Client: My target is the crossover junction endodeoxyribonuclease RuvC from Polynucleobacter necessarius subsp. necessarius: MRWIGIDPGLCTTGFGIIDVDGQKLTYVASGTIESGDPAKRLGALYAGLKEVLETYRPESAAIEEVFLNVNPRSTLMLGQARGAVIAALVSEKLPVAEYSALRVKQAIVGTGRAAKPQVQEMVKRLLRLNRAPGTDASDALGVAICAAHHAQIPNVFSTTLTPKKRSK

The starting design is a 72-residue minibinder: MTKEERAEILSKISELIIKKNGKPLKFKPEPIFSPDGAEESLILQEKFAVNELLKKMSYEELKEYYEELKKQ

What does the site look like?

Consultant: The binder's first helix lies against a target loop carrying N130 and R131. A long binder loop runs from the target helix around E51, along the strand at S30 to T32, and on to target R128. The binder's second helix sits by target Y56. These structures are computed, as is every verdict on whether a substitution helps, harms or leaves binding alone.

Client: Each round builds on the best design so far, the template. What happens with F33->H/S41->Q?

Consultant: The pair is predicted to weaken binding and is dropped. Binder loop residue F33 hydrogen-bonds through its backbone to target N130, while S41, in the second helix, grazes target Y27 and V28. The variant cannot be placed reliably, and neither substitution can be singled out.

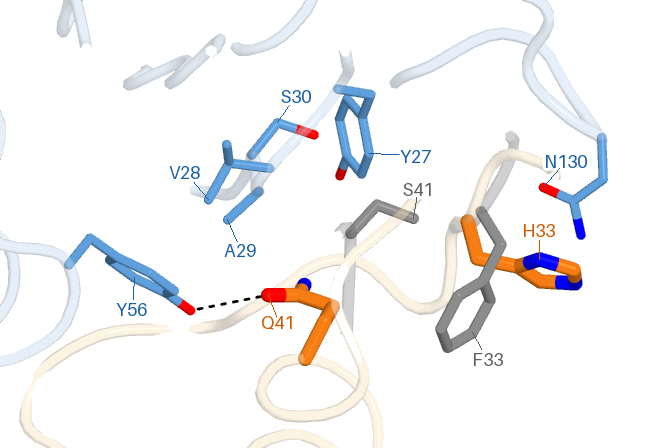
F33->H/S41->Q near target Y27, V28 and N130, with old side chains gray, new ones orange and target residues blue. In every panel, a dashed line is a polar contact in that particular model; the text counts only contacts that most of the models share.

Client: And A7->V/P35->I?

Consultant: It scores below the template, which stays. A7, in the first helix, rests against target N130 and hydrogen-bonds to it through the backbone, while loop residue P35 lies on target L129 and N130. The new arrangement is too uncertain to explain the loss.

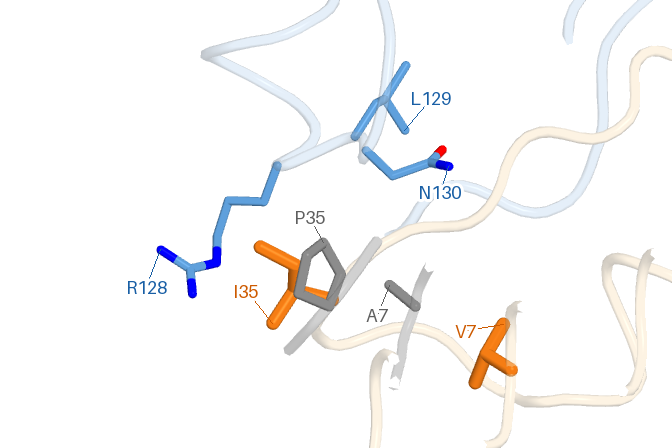
A7->V/P35->I beside target R128, L129 and N130.

Client: What about P35->I/A38->Y?

Consultant: This is predicted to bind slightly better and becomes the template. I35 keeps proline's contacts, leans on target R128 and forms a backbone hydrogen bond with it. Unlike proline, isoleucine has a backbone NH to donate, which may help. Y38, in the second helix, has no lasting target contact, just like the alanine, but the credit cannot be divided.

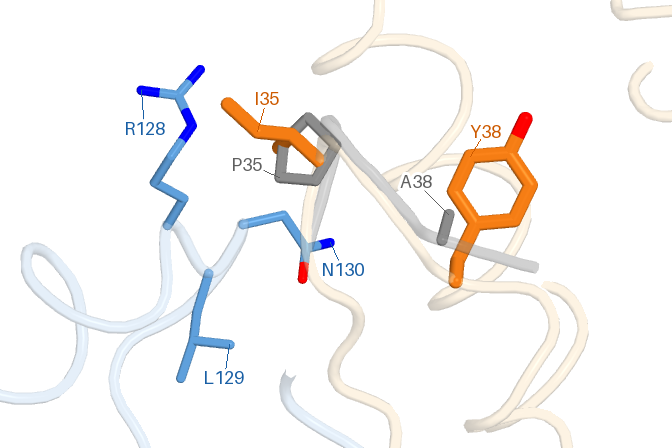
P35->I/A38->Y with target R128, L129 and N130.

Client: How does L53->K fare?

Consultant: It is predicted to strengthen binding and is carried forward. Neither residue at this binder loop position steadily touches the target, and binder S41 loses contact with target Y27. Lysine may suit a solvent-facing spot better, but the contacts do not explain the gain.

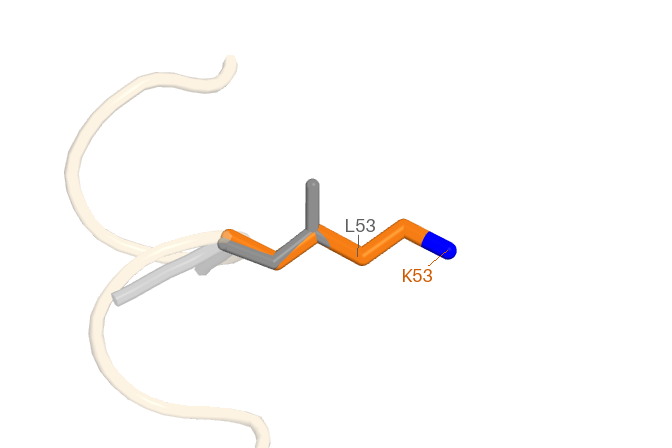
L53->K, with no target residue close enough to draw.

Client: What does F27->W/S34->Y do in the long loop?

Consultant: It is predicted to destabilize the complex greatly, so the template stands. Binder F27 nestles among target F15, E51, V52, T55 and Y56. Tryptophan adds a hydrogen bond to E51 but loses T55. Where binder S34 makes only glancing contact, tyrosine presses on target T26, L127 and R128, and binder D36 stops packing against R128. The extra bulk at either position may distort the loop's fit.

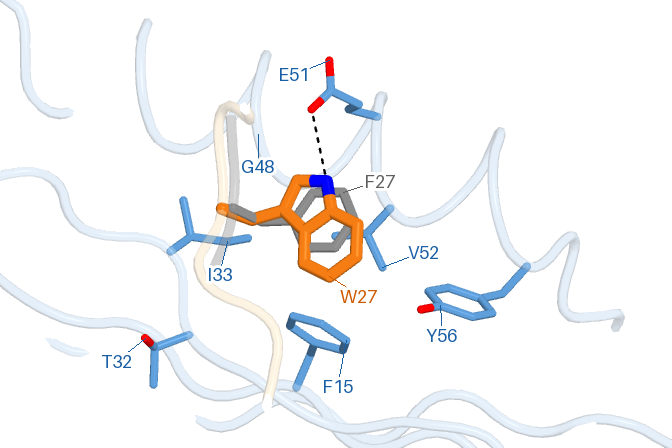
F27->W among target F15, E51, V52 and Y56.

Client: And E8->F, in the first helix?

Consultant: That scores far below the template and is discarded. Binder E8 hydrogen-bonds to target N130 and forms a salt bridge with R131. A phenyl ring can do neither, which plausibly explains why no dependable binding mode emerges.

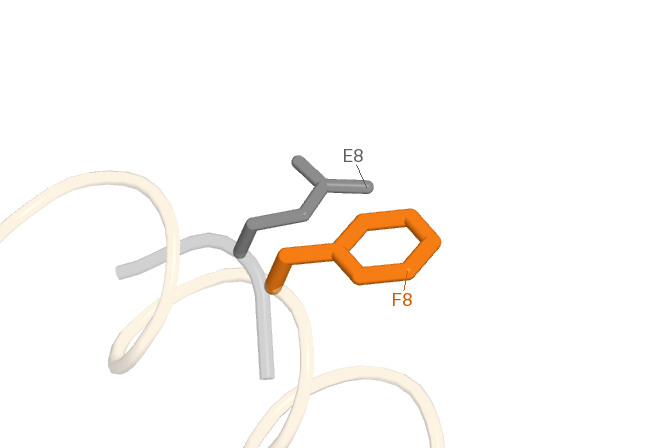
E8->F, with the old binder laid onto the new pose and no target residue close enough to draw.

Client: What comes of P31->G/I32->W?

Consultant: The variant is predicted to bind much worse and is not kept. Binder loop residue I32 fits against target Y27, L129, R131 and P133. Tryptophan trades L129 for A132, and binder A7 and E8 lose their contacts with target N130. Position 31 only skims target R131 either way. The large ring may displace the first helix, or glycine may loosen the loop.

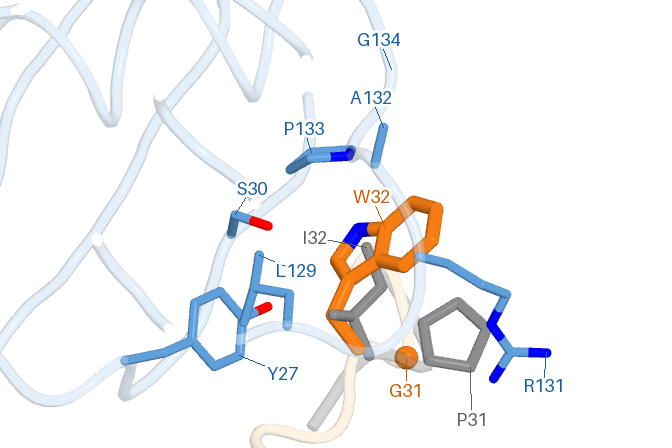
P31->G/I32->W near target Y27, L129, R131, A132 and P133.

Client: How about I43->L, in the second helix?

Consultant: It is predicted to weaken binding, so isoleucine stays. Binder I43 touches target T55 and Y56, whereas leucine reaches only Y56. Although binder S41 gains contact with target Y27 and V28, isoleucine's branching seems to fit this patch better.

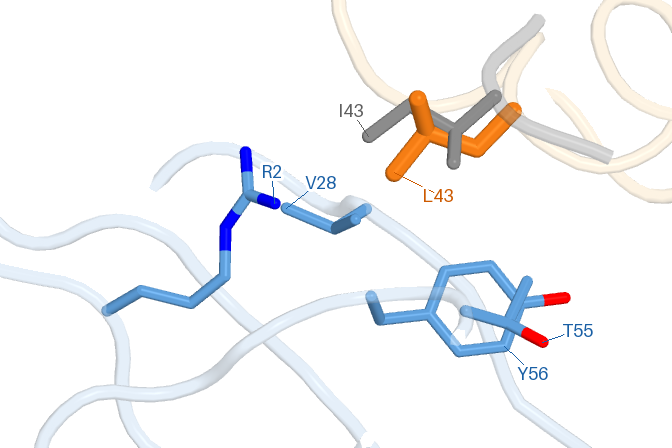
I43->L beside target T55 and Y56.

Client: What is the result for F27->H/S41->V?

Consultant: It scores about level with the template, which is retained. Histidine keeps target F15, E51 and V52, loses T55 and Y56, and hydrogen-bonds to E51. Binder V41 settles against target Y27. The new contacts may offset the lost packing, though this round does not test histidine alone.

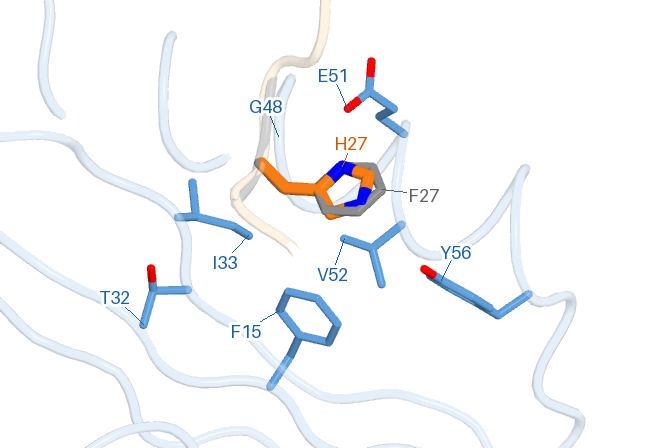
F27->H among target F15, E51, V52 and Y56.

Client: And S11->Q?

Consultant: Binding is predicted to weaken sharply, and serine remains. S11, in the first helix, hydrogen-bonds to target N130 and sits against R131. Glutamine is also polar but may be too long for that space. The variant has no trustworthy placement to confirm this.

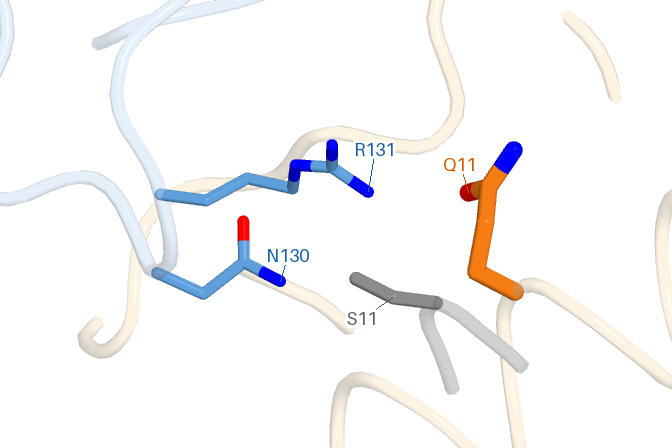
S11->Q beside target N130 and R131.

Client: What about A7->V/K20->E, both in the first helix?

Consultant: Together they are predicted to stabilize the complex, giving a new template. V7 still rests on target N130 but lacks alanine's backbone hydrogen bond, and binder S41 gains contact with target V28. Position 20 has no steady partner on the target before or after, so the contacts offer little explanation.

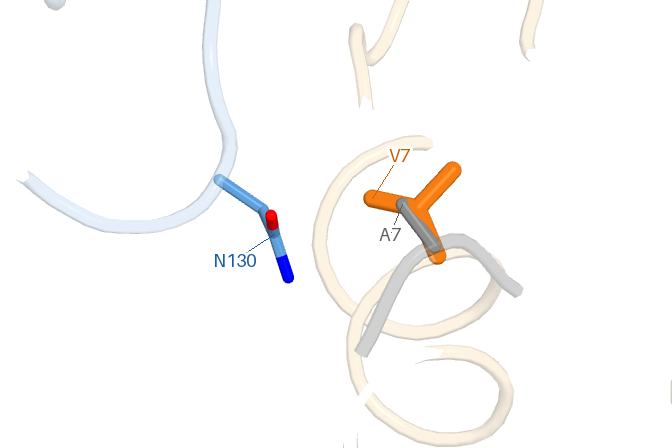
A7->V beside target N130.

Client: How does E8->Q compare?

Consultant: It scores far below the template and is set aside. Glutamine has roughly glutamate's size and could still hydrogen-bond to target N130, but it cannot form the salt bridge with R131. As with phenylalanine, the binder's placement becomes unreliable, suggesting that the negative charge matters.

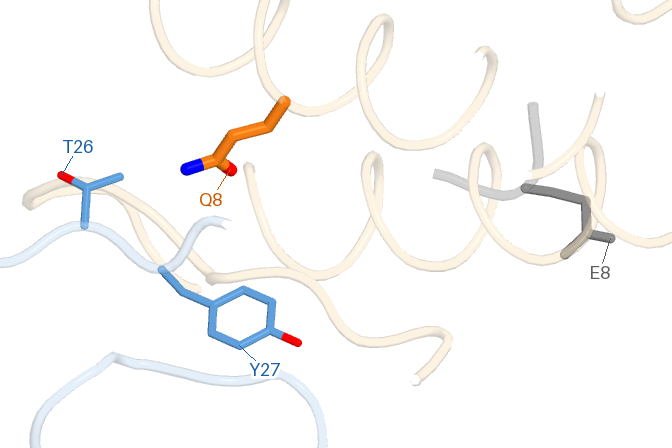
E8->Q, with the old binder laid onto the new pose and target Y27 and T26 drawn.

Client: What happens with P24->D/S41->G?

Consultant: Predicted binding is about the same, and the template holds. Binder loop residue P24 has no regular target contact, and aspartate only brushes target E51. Glycine gives up serine's hydrogen bonds to the backbone of target Y27 and V28. Binder E40 loses its salt bridge with target R2 but also escapes the like charge of D19, so gains and losses may cancel.

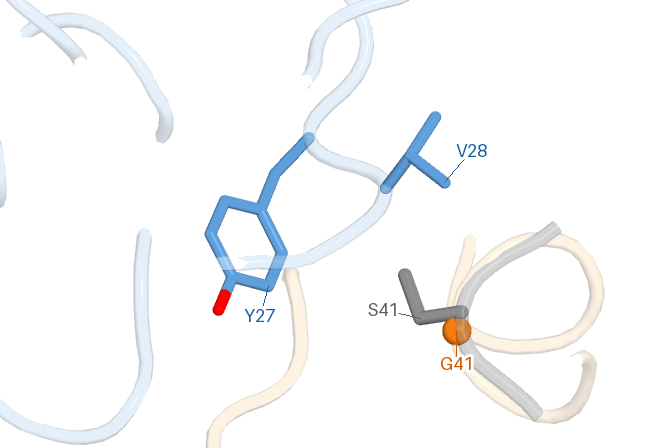
S41->G beside target Y27 and V28.

Client: And P24->D/A49->G?

Consultant: This is predicted to bind about as well as the template and is not adopted. D24 again just reaches target E51, and loop position 49 makes no sustained contact as either residue. Binder I43 and K47 pick up target T55 while binder S41 slips off target V28, apparently to little net effect.

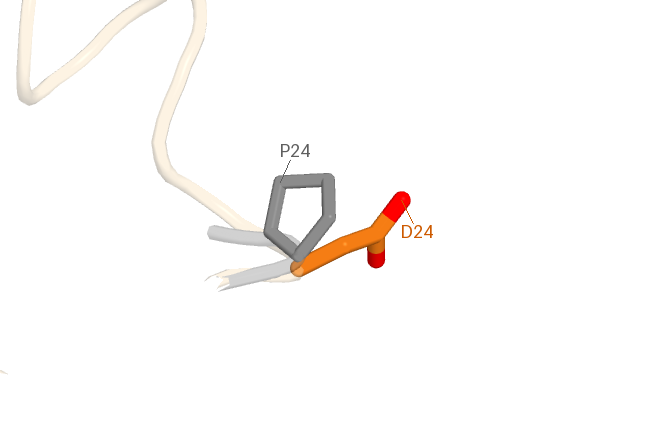
P24->D, with no target residue close enough to draw.

Client: What does F48->L do in the second helix?

Consultant: It is predicted to destabilize the complex severely, so phenylalanine stays. Neither side chain consistently meets the target, yet the helix's contacts rearrange. Binder E40 loses its salt bridge with target R2, and S41 loses a hydrogen bond to target Y27, while other packing appears. The ring may support the binder's own fold.

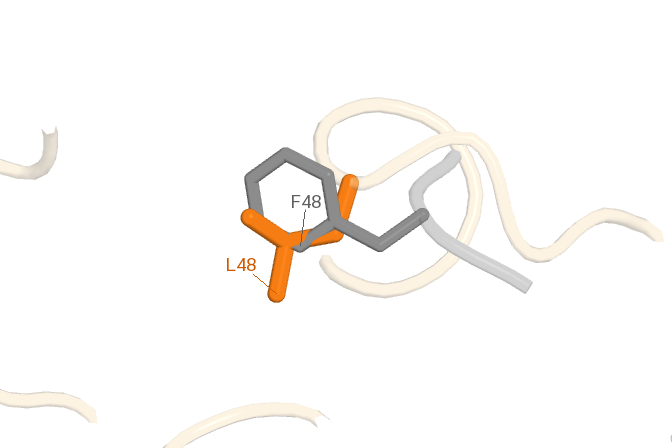
F48->L, with no target residue within drawing range.

Client: How about E20->K?

Consultant: Restoring lysine scores below the template, so E20 is kept. This round isolates position 20 and shows that the predictions favor glutamate with V7 present. Neither residue holds a target contact, though binder E40 again loses its salt bridge with target R2. Longer-range electrostatics or helix stability could be responsible.

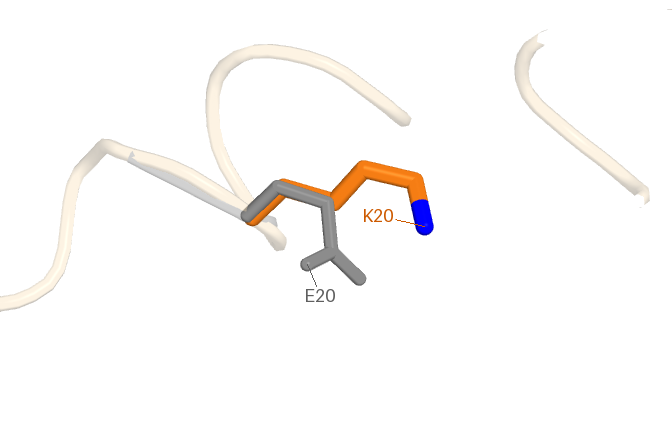
E20->K, with no target residue near enough to show.

Client: And K26->N, in the long loop?

Consultant: The variant is predicted to bind worse and is dropped. Binder K26 lies along target A47 and E51 and hydrogen-bonds to E51 through its backbone. Asparagine keeps that bond and adds a side-chain hydrogen bond, but loses the packing. Lysine's long aliphatic stem appears to be worth more.

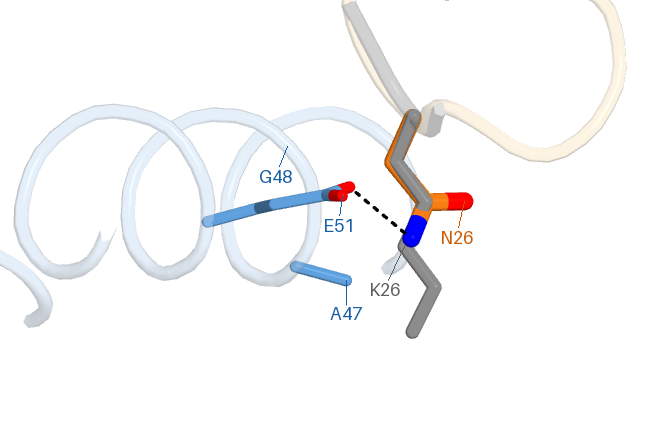
K26->N near target A47, G48 and E51.

Client: Which design comes out best overall?

Consultant: The one carrying A7->V/K20->E/P35->I/A38->Y/L53->K: MTKEERVEILSKISELIIKENGKPLKFKPEPIFSIDGYEESLILQEKFAVNEKLKKMSYEELKEYYEELKKQ

It scores far above the starting design, and its predicted interface is moderately confident.

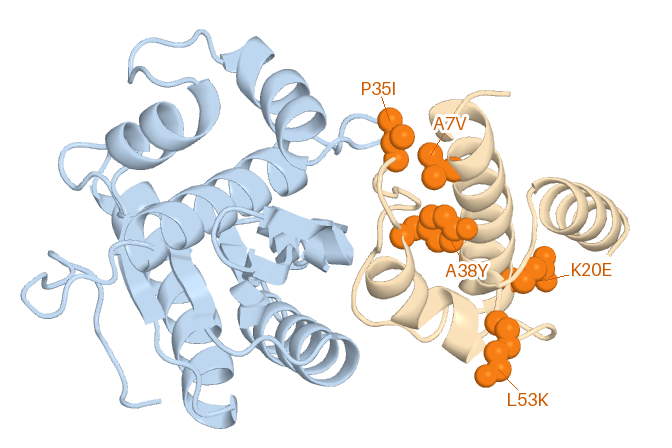
The final complex, with the target pale blue, the binder pale orange and side chains that differ from the start as orange spheres.

Client: What does this target want from a binder?

Consultant: At target N130 and R131, the predictions favor an acidic side chain at binder position 8 and a small polar one at 11, with E15 also pairing with R131. In the binder loop they favor lysine's long stem at 26, a modest aromatic ring at 27 and isoleucine at 32, though the last two are tested only in pairs. Binder K28, E30, F33 and I35 fasten that loop through backbone hydrogen bonds, and D36 pairs with target R128.

In the second helix, isoleucine is preferred at 43, against target Y56, while position 41 appears to tolerate valine or glycine. Away from the interface, the predictions favor binder E20, F48 and K53. They argue against removing the charge at 8, lengthening 11, shortening 26 or putting leucine at 43 or 48, and, less certainly, against crowding the loop with tryptophan.